# Minibinder designs against a Beijerinckia MORN variant repeat protein

Target, a MORN variant repeat protein from Beijerinckia (possibly a single domain of it): MIETEADGTRRYLKDGQLHRLEGPAIEAPDGSTEWFFEGKRHREGGPAIEDASGLQEWFQNGELHREDGPAVIDPDGDLEWYQHGKRHRDDGPAIEYADGGKFWLRHGLLHREDGPAVERKEGENEFWLNDRQMLFEEWLDALGLTDDGRQALLDKLSGE

Starting minibinder: MSTEDAALLKKFARVLKRYGYGTSKAANQLAKRVNELLAEGESEAAKEAIREFLEEYEAPRTKEELMEKLGFDEERAERILELIR

Predicted starting complex, target first:
């Protein structure tokens, strides 16, 4: 079933739900598209949402999700990594703001074991483990490192 | 309005859509309208469009709600609220 709105937006429906296998289930006249499978935002191999501003968002089964890149690419340059609906990135910040702010998250929780989990364009960096903010020395102690590991991390963080 | 503040207001509108506030049509229209108004230098009209949307759909409008329901960090949540006051 295809329904056309007064503004020319096309909607593809199956059993009353937005649904289309080989194309977007919503097509707007300005070129914006949204992909749905059985009523949930979903697309394999590309963003499920692409709008005229340049926004791209990856969804699987209604949840933001992308394994090999950011799941949100904002037109202003902001990037966000998600897996299974939660902000997450193993090898870098899960949020990179275009203005320079960076936030490390694991499974939706602020967390970083090799540096501050919050780096700001201006202002102090913040140290977090599992959504608990800590003073630097408390953070360092909580990592449970060997003496050599602790010294190596201290050397890295001092910039040398 | 600074470039950073304009970008933040545009992002607020996109995030409201991401989390399902409003009808699909209304959320798309808000994001588009905010982009257009800010491109034309109509900052106060863009803020008003956002305020009207928030009230109509009972969308998040406190710092705690912007952080908990929309995922903004505290600094950005505070700035959004200052801009749309």
């Amino acid at each position: 079933m295809i329904e056309t709105e007064a503004d020319g937006t096309r909607r593809y429906l199956k059993d009353g739900q937005l649904h289309r296998l080989e194309g977007p289930a919503i097509e707007a006249p300005d070129g914006s598209t949204e992909w749905f499978f059985e009523g949930k935002r979903h697309r394999e191999g590309g963003p499920a949402i692409e709008d005229a501003s340049g926004l791209q968002e990856w969804f699987q089964n209604g949840e933001l999700h992308r394994e090999d890149g950011p799941a949100v690419i904002d037109p202003d340059g902001d990037l966000e990594w998600y897996q299974h609906g939660k902000r997450h990135r193993d090898d870098g910040p899960a949020i990179e703001y275009a203005d320079g702010g960076k936030f490390w998250l694991r499974h939706g929780l602020l967390h970083r074991e090799d540096g501050p989990a919050v780096e700001r364009k201006e202002g102090e960096n913040e140290f977090w483990l599992n959504d608990r903010q800590m003073l630097f020395e408390e953070w360092l102690d909580a990592l449970g490192l060997t003496d050599d590991g602790r010294q190596a991390l201290l050397d890295k963080l001092s910039g040398e | 309005m600074s470039t950073e503040d304009a970008a933040l207001l545009k992002k607020f509108a996109r995030v409201l859509k991401r989390y399902g506030y409003g009808t699909s049509k209304a959320a798309n229209q808000l994001a588009k309208r905010v982009n257009e108004l800010l491109a034309e230098g109509e900052s106060e009209a863009a803020k008003e469009a956002i305020r009207e949307f928030l009230e109509e759909y009972e969308a998040p409008r406190t710092k705690e709600e912007l952080m908990e329901k929309l995922g903004f960090d505290e600094e950005r949540a505070e700035r959004i609220l200052e801009l749309i006051r």

All structures and effects on binding described here come from computation, and none has been measured.

## p.Glu4Gln/p.Tyr19Glu/p.Leu70Gln/p.Glu75Arg

This design ranks lower than the starting sequence, which remains the parent. In helix 5 of the binder, Glu75 forms a salt bridge with target Arg120, and arginine turns that attraction into a close approach of like charges. Binder positions 4, 19 and 70 at most graze the target before or after, while binder Arg18 loses its packing on target Val72. The charge reversal is the likeliest cause, although it is not tested alone.

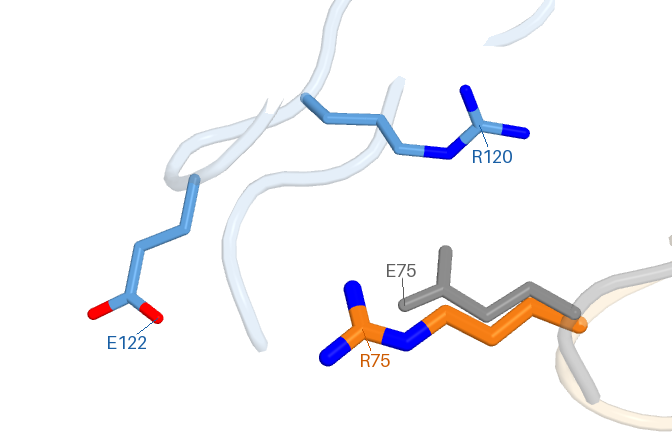
The p.Glu75Arg replacement beside target Arg120 and Glu122, with the old side chain in gray, the new one in orange and target residues in blue. These views use one predicted model apiece and draw its polar contacts as dashes; only those that persist from model to model count as bonds in the text.

## p.Lys11Asn/p.Arg14Phe/p.Lys32Tyr/p.Asp73Trp

Predicted affinity decreases sharply, and the model finds no reliable binding arrangement. In the parent, helix 1 directs Lys11 toward target Asp74, Asp78 and Glu80, and Arg14 toward target Asp74 and Asp76. Neither asparagine nor phenylalanine can form these salt bridges. Binder Asp73, hydrogen-bonded to target Tyr97, and the peripheral Lys32 change too, so the loss cannot be assigned to one position.

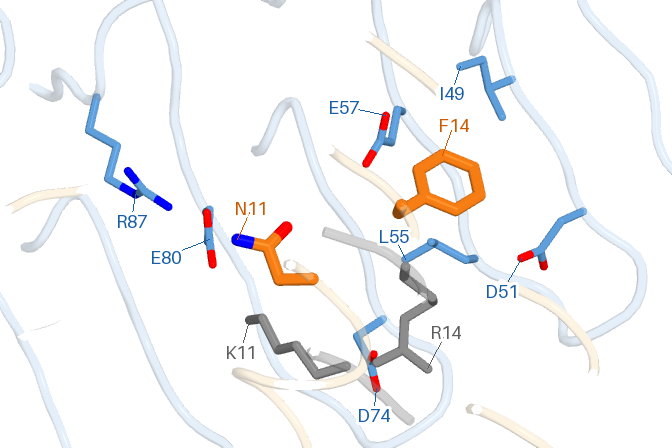
The p.Lys11Asn/p.Arg14Phe replacements, shown with target residues including Leu55, Asp74 and Glu80.

## p.Lys10Ile

With this single replacement in helix 1, predicted binding is greatly reduced and the binder can no longer be placed with confidence. Binder Lys10 has no stable contact with the target, so the contacts do not explain the result. The lysine might support the helix or add useful positive charge near an acidic surface.

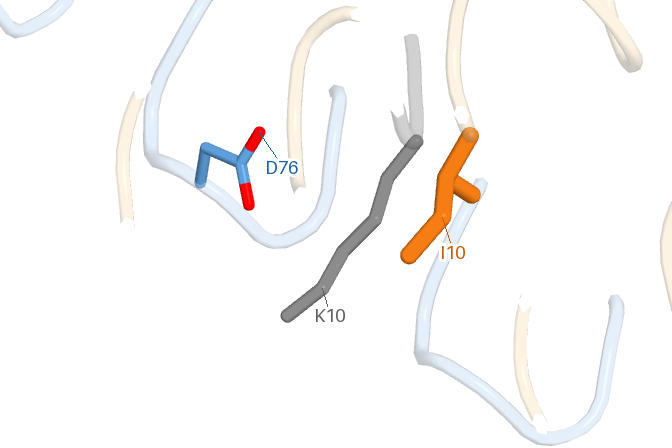
Binder position 10 in p.Lys10Ile, shown with target Asp76.

## p.Glu4Thr/p.Ser24Tyr/p.Asp73Asn/p.Glu75Gln

By the model, this design is much less likely to bind, and its orientation is uncertain. Glutamine at binder position 75 lacks the charge that pairs with target Arg120, while asparagine alters the loop residue that meets target Tyr97 and Phe103. In helix 2, a bulky tyrosine replaces a serine that just reaches target Glu34, and could crowd the site. Binder Glu4 has no persistent contact to lose.

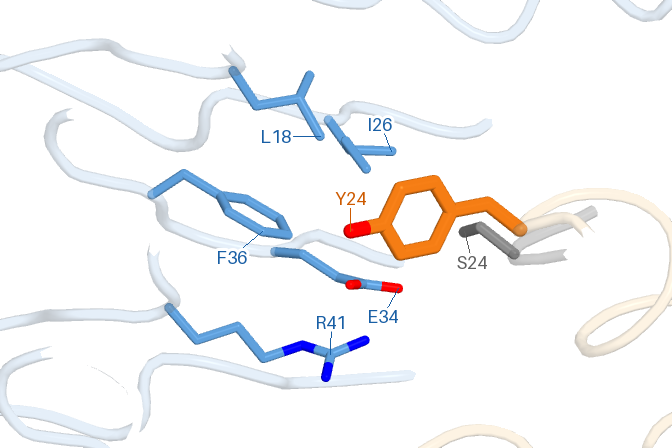
The p.Ser24Tyr replacement with target Leu18, Ile26, Glu34, Phe36 and Arg41.

## p.Asp73Ala

Alanine at this loop position ranks lower than the parent's aspartate. Binder Asp73 hydrogen-bonds to target Tyr97 and rests against Phe103; Ala73 touches both rings and bonds to Tyr97 through its backbone. Elsewhere, binder Arg76 gains a salt bridge with target Asp78, and binder Arg14 loses one with target Asp76. A methyl group may cover too little of this aromatic surface to make up for the polar side chain it replaces.

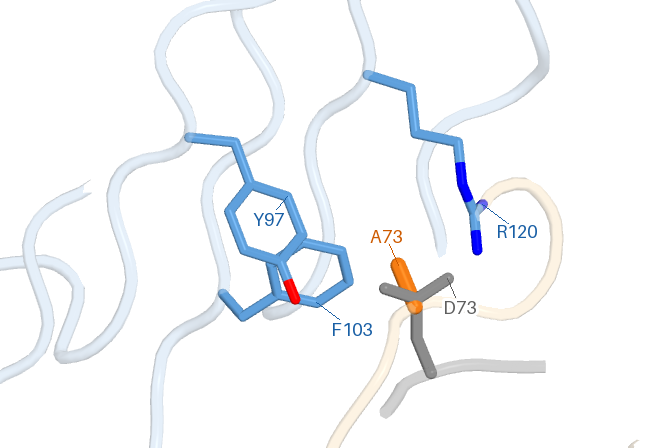
The p.Asp73Ala replacement with target Tyr97, Phe103 and Arg120.

## p.Gly71Gln

Predicted binding is essentially unchanged, and the parent is kept. Binder Gly71, in the same loop as Asp73, hydrogen-bonds to target Arg87 through its backbone. Glutamine preserves that bond and adds no contact, which suggests that there is room for a side chain here but little for this one to do.

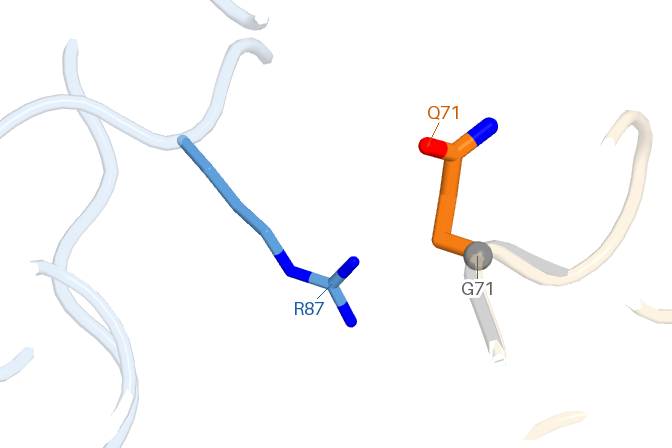
The p.Gly71Gln replacement next to target Arg87.

## p.Lys11Leu/p.Lys32Asp/p.Asp73Ser/p.Arg76Gln

The design ranks far below the parent and yields no dependable complex. Leucine cannot reproduce the salt bridges of binder Lys11 with target Asp74, Asp78 and Glu80, nor can glutamine reproduce that of binder Arg76 with target Asp99. Aspartate at position 32 brings negative charge near target Asp30, and serine shortens the side chain facing target Tyr97. A poorer charge match is a plausible shared cause.

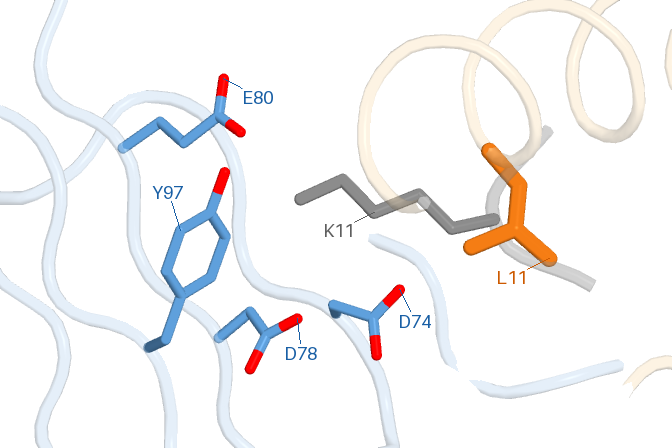
The p.Lys11Leu replacement with target Asp74, Asp78, Glu80 and Tyr97.

## p.Gly71Pro

Proline at binder position 71 causes a large decrease in predicted affinity, leaving the binding mode unresolved. Since glutamine is tolerated here, the mere presence of a side chain is unlikely to be the problem. Proline restricts backbone angles and lacks an amide hydrogen, so it may distort the loop that bonds to target Arg87 and presents binder residue 73.

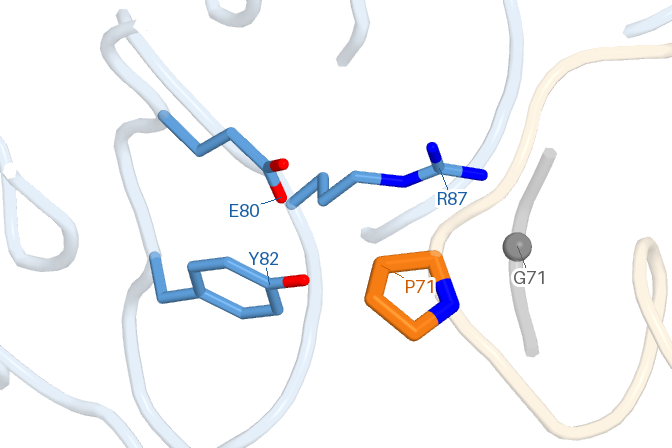
The p.Gly71Pro replacement with target Glu80, Tyr82 and Arg87.

## p.Asp73Phe

Predicted affinity increases, and this design becomes the parent. Binder residue 73 gives up its hydrogen bond to target Tyr97, but the phenyl ring extends beyond target Phe103 to Ile95, Leu105 and Leu110. Covering this hydrophobic patch, which neither aspartate nor alanine spans, probably accounts for the gain.

Binder Arg18 also moves away from target Leu64 and the like-charged Arg87. Binder Arg76 gains a salt bridge with target Asp78, but it does so in the lower-ranking alanine design too, so that bridge alone is an unlikely explanation.

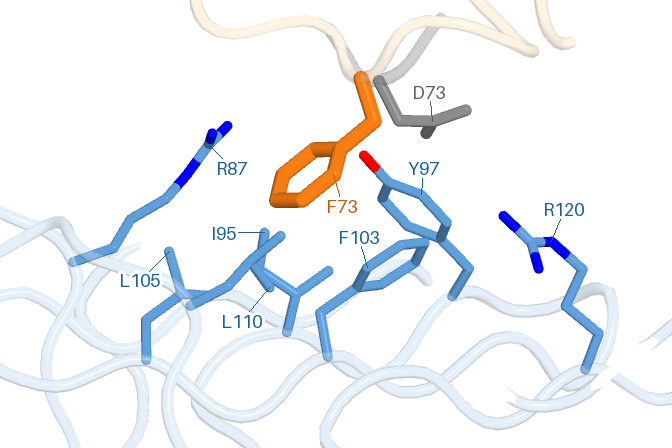
The p.Asp73Phe replacement with target residues including Ile95, Tyr97, Phe103, Leu105 and Leu110.

## p.Arg18Thr

Relative to the new parent, predicted binding is strongly reduced. From helix 1, binder Arg18 forms a salt bridge with target Glu57 and lies against both that residue and Val72. Threonine retains only a hydrogen bond to Glu57, suggesting that the site needs arginine's reach and charge. Contacts also disappear between binder Ala7 and target Asp76, and between binder Arg76 and target Asp99.

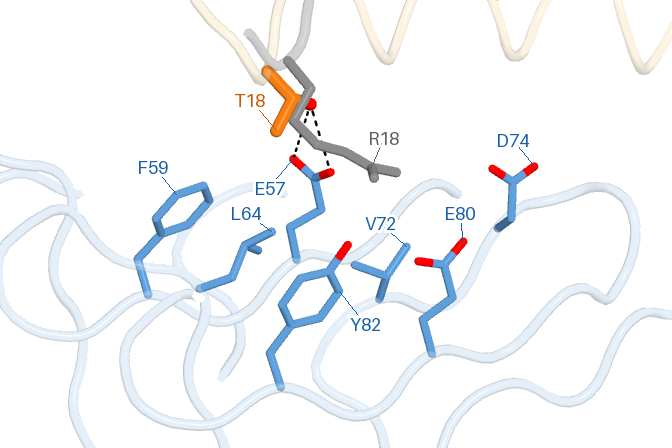
The p.Arg18Thr replacement with target residues including Glu57, Leu64 and Val72.

## p.Arg18Tyr/p.Phe73Val/p.Glu75Gly/p.Arg76Ile

This combination ranks much lower, with no convincing placement on the target. It removes the charges that pair binder Arg18 with target Glu57, binder Glu75 with target Arg120, and binder Arg76 with target Asp78 and Asp99. Valine also offers the hydrophobic patch less surface than phenylalanine, and glycine may loosen helix 5. These effects cannot be separated.

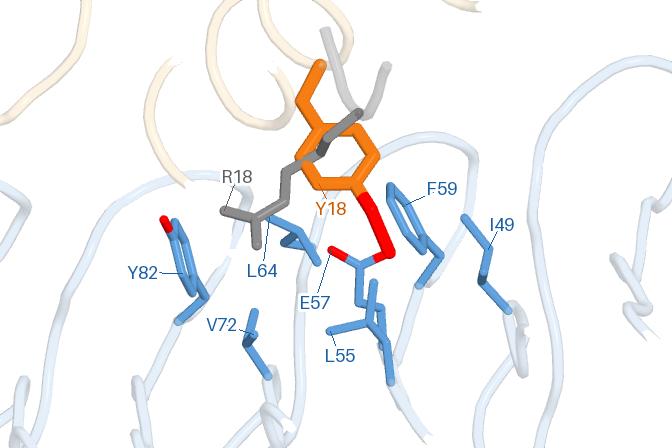
The p.Arg18Tyr replacement with target residues including Glu57, Phe59, Val72 and Tyr82.

## p.Ala7Tyr/p.Arg14Trp/p.Arg18Lys/p.Gly71Glu

The model rates this design far less likely to bind and cannot settle on a complex. Large aromatic residues replace binder Ala7, which sits against target Asp76, and Arg14, which forms salt bridges with target Asp74 and Asp76. Lysine keeps the charge at position 18 but has less hydrogen-bonding capacity, and glutamate adds a charge where the binder backbone meets target Arg87. Crowding and lost charge pairing along helix 1 are plausible causes; whether lysine alone could stand in for Arg18 remains open.

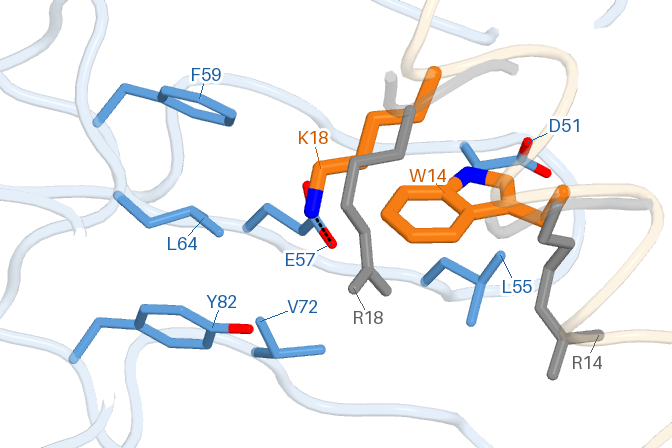
The p.Arg14Trp/p.Arg18Lys replacements with target residues including Asp51, Leu55, Glu57 and Val72.

## p.Ala7Trp/p.Arg14Ser/p.Arg18Gln/p.Glu75Ile

Predicted affinity falls steeply, and no trustworthy structure of the complex emerges. Neutral residues replace binder Arg14 and Arg18, removing their attraction to target Asp74, Asp76 and Glu57. Isoleucine cannot pair with target Arg120, and tryptophan may be too large for the space that binder Ala7 occupies. The Arg18 replacement could suffice, given the result with threonine, but is not isolated here.

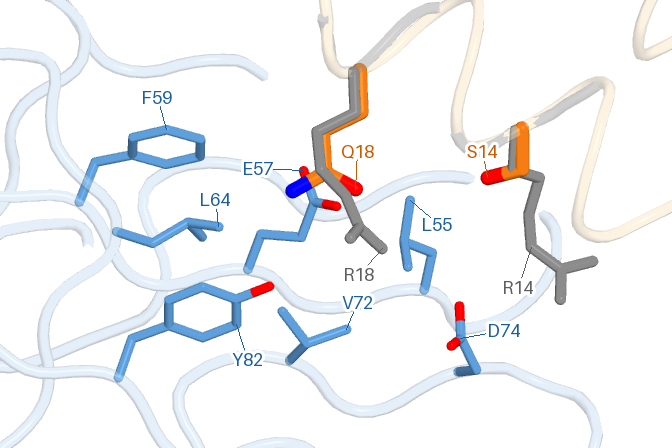
The p.Arg14Ser/p.Arg18Gln replacements overlaid on the parent's pose, with target residues including Leu55, Glu57, Val72 and Asp74.

## p.Arg76Leu

Leucine at this helix 5 position reduces predicted binding. It rests on target Tyr97 as the arginine does, but the salt bridges with target Asp78 and Asp99 are gone, as is the contact of binder Ala7 with target Asp76. Packing alone therefore appears insufficient, whereas arginine supplies both an aliphatic stem for the ring and a charged tip for the nearby carboxylates.

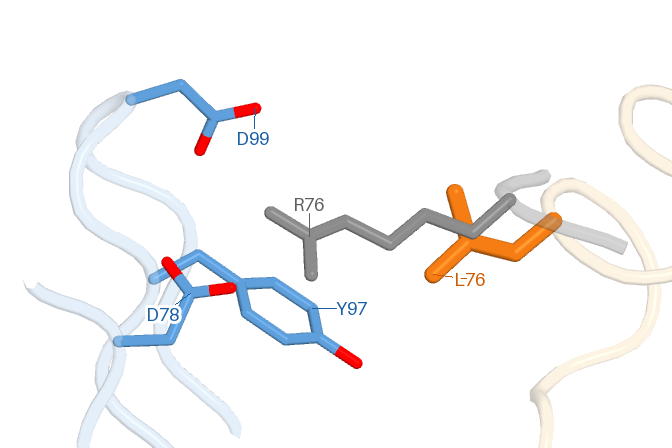
The p.Arg76Leu replacement with target Asp78, Tyr97 and Asp99.

## p.Arg14Met/p.Arg18Gln/p.Glu75Met/p.Arg76Ser

This design ranks far lower than the parent, and its position on the target is poorly defined. Each replacement neutralizes a binder side chain engaged in salt bridging, in either helix 1 or helix 5. Methionine and glutamine retain some length, but apparently cannot compensate for the combined loss of pairing with the target's acidic residues and Arg120.

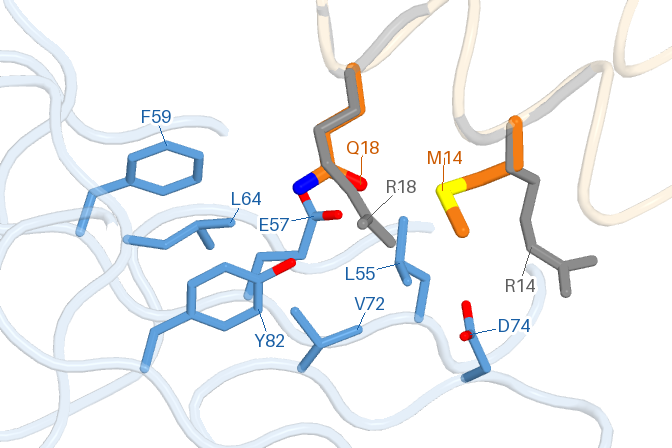
The p.Arg14Met/p.Arg18Gln replacements superimposed on the parent's pose, with target residues including Leu55, Glu57, Val72 and Asp74.

## p.Arg14Glu/p.Gly71Ala/p.Phe73Leu/p.Glu75Leu

Predicted binding is again greatly reduced, without a credible docked arrangement. Glutamate at binder position 14 would face target Asp74 and Asp76 with the same charge, and leucine at position 75 forfeits the bridge to target Arg120. Leucine at position 73 remains hydrophobic but is smaller than phenylalanine, while alanine at position 71 could in principle keep the backbone bond to target Arg87. Repulsion is a likely contributor, and the milder loop replacements cannot be judged individually.

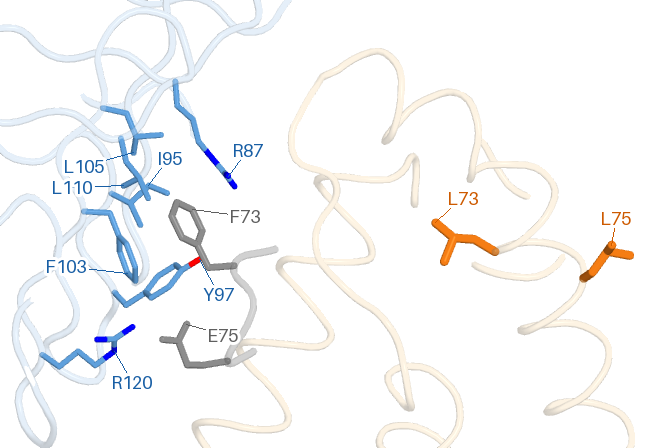
The p.Phe73Leu/p.Glu75Leu replacements overlaid on the parent's pose, with target residues including Ile95, Phe103, Leu105, Leu110 and Arg120.

## p.Glu4Lys/p.Ser24Ala/p.Val34Ile/p.Ile50Val

The design ranks higher than the parent and replaces it. Binder Lys4 and Ala24 make only glancing new contacts, with target Asp99 and Glu34 respectively, while position 34 in helix 2 and position 50 in helix 3 still have no lasting contact with the target.

Binder Arg18 regains its packing on target Leu64 and a backbone hydrogen bond with target Arg41. However, binder Lys17 approaches the like-charged Arg41, and salt bridges are lost between binder Lys11 and target Asp74 and between binder Arg76 and target Asp99. These mixed shifts do not clearly explain the gain. Added positive charge or adjusted packing within the binder may help, but no single replacement can be credited.

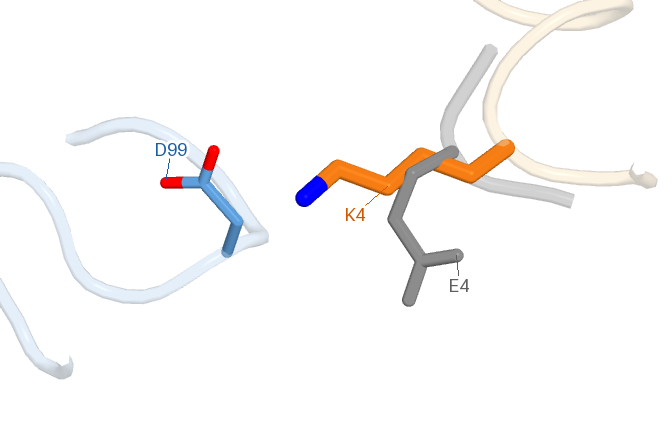
The p.Glu4Lys replacement with target Asp99.

## Final design and target preferences

The best design overall carries p.Glu4Lys/p.Ser24Ala/p.Val34Ile/p.Ile50Val/p.Asp73Phe. It ranks far higher than the starting sequence, and its interface is predicted with confidence.

Final minibinder: MSTKDAALLKKFARVLKRYGYGTAKAANQLAKRINELLAEGESEAAKEAVREFLEEYEAPRTKEELMEKLGFFEERAERILELIR

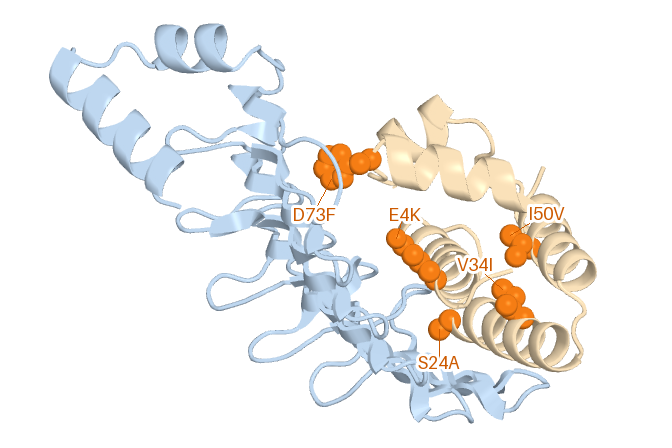
The complete final complex, with the target in pale blue, the binder in pale orange and side chains that differ from the start as orange spheres.

The predictions favor long, positively charged side chains along binder helix 1, facing the target's acidic strands. Lys11 pairs with target Asp78 and Glu80, Arg14 with Asp74, Lys17 with Glu34 and Arg18 with Glu57. Of these, only Arg18 is tested alone, and its charge and reach appear important. Helix 2 adds a salt bridge from Lys25 to target Asp7 and a hydrogen bond from Asn28 to target Asp30, neither probed by replacement.

In the binder loop, the model prefers phenylalanine at position 73, lying across target Ile95, Tyr97, Phe103, Leu105 and Leu110. Position 71 accepts glycine or glutamine, with the backbone bonded to target Arg87. In helix 5, the predictions favor Arg76 against target Tyr97 and Asp78 and, on less direct evidence, an acidic residue at position 75 opposite target Arg120.

The predictions argue against proline at binder position 71, alanine at position 73, and neutralizing or reversing the paired charges. They also disfavor isoleucine in place of Lys10, even though that lysine makes no stable contact with the target.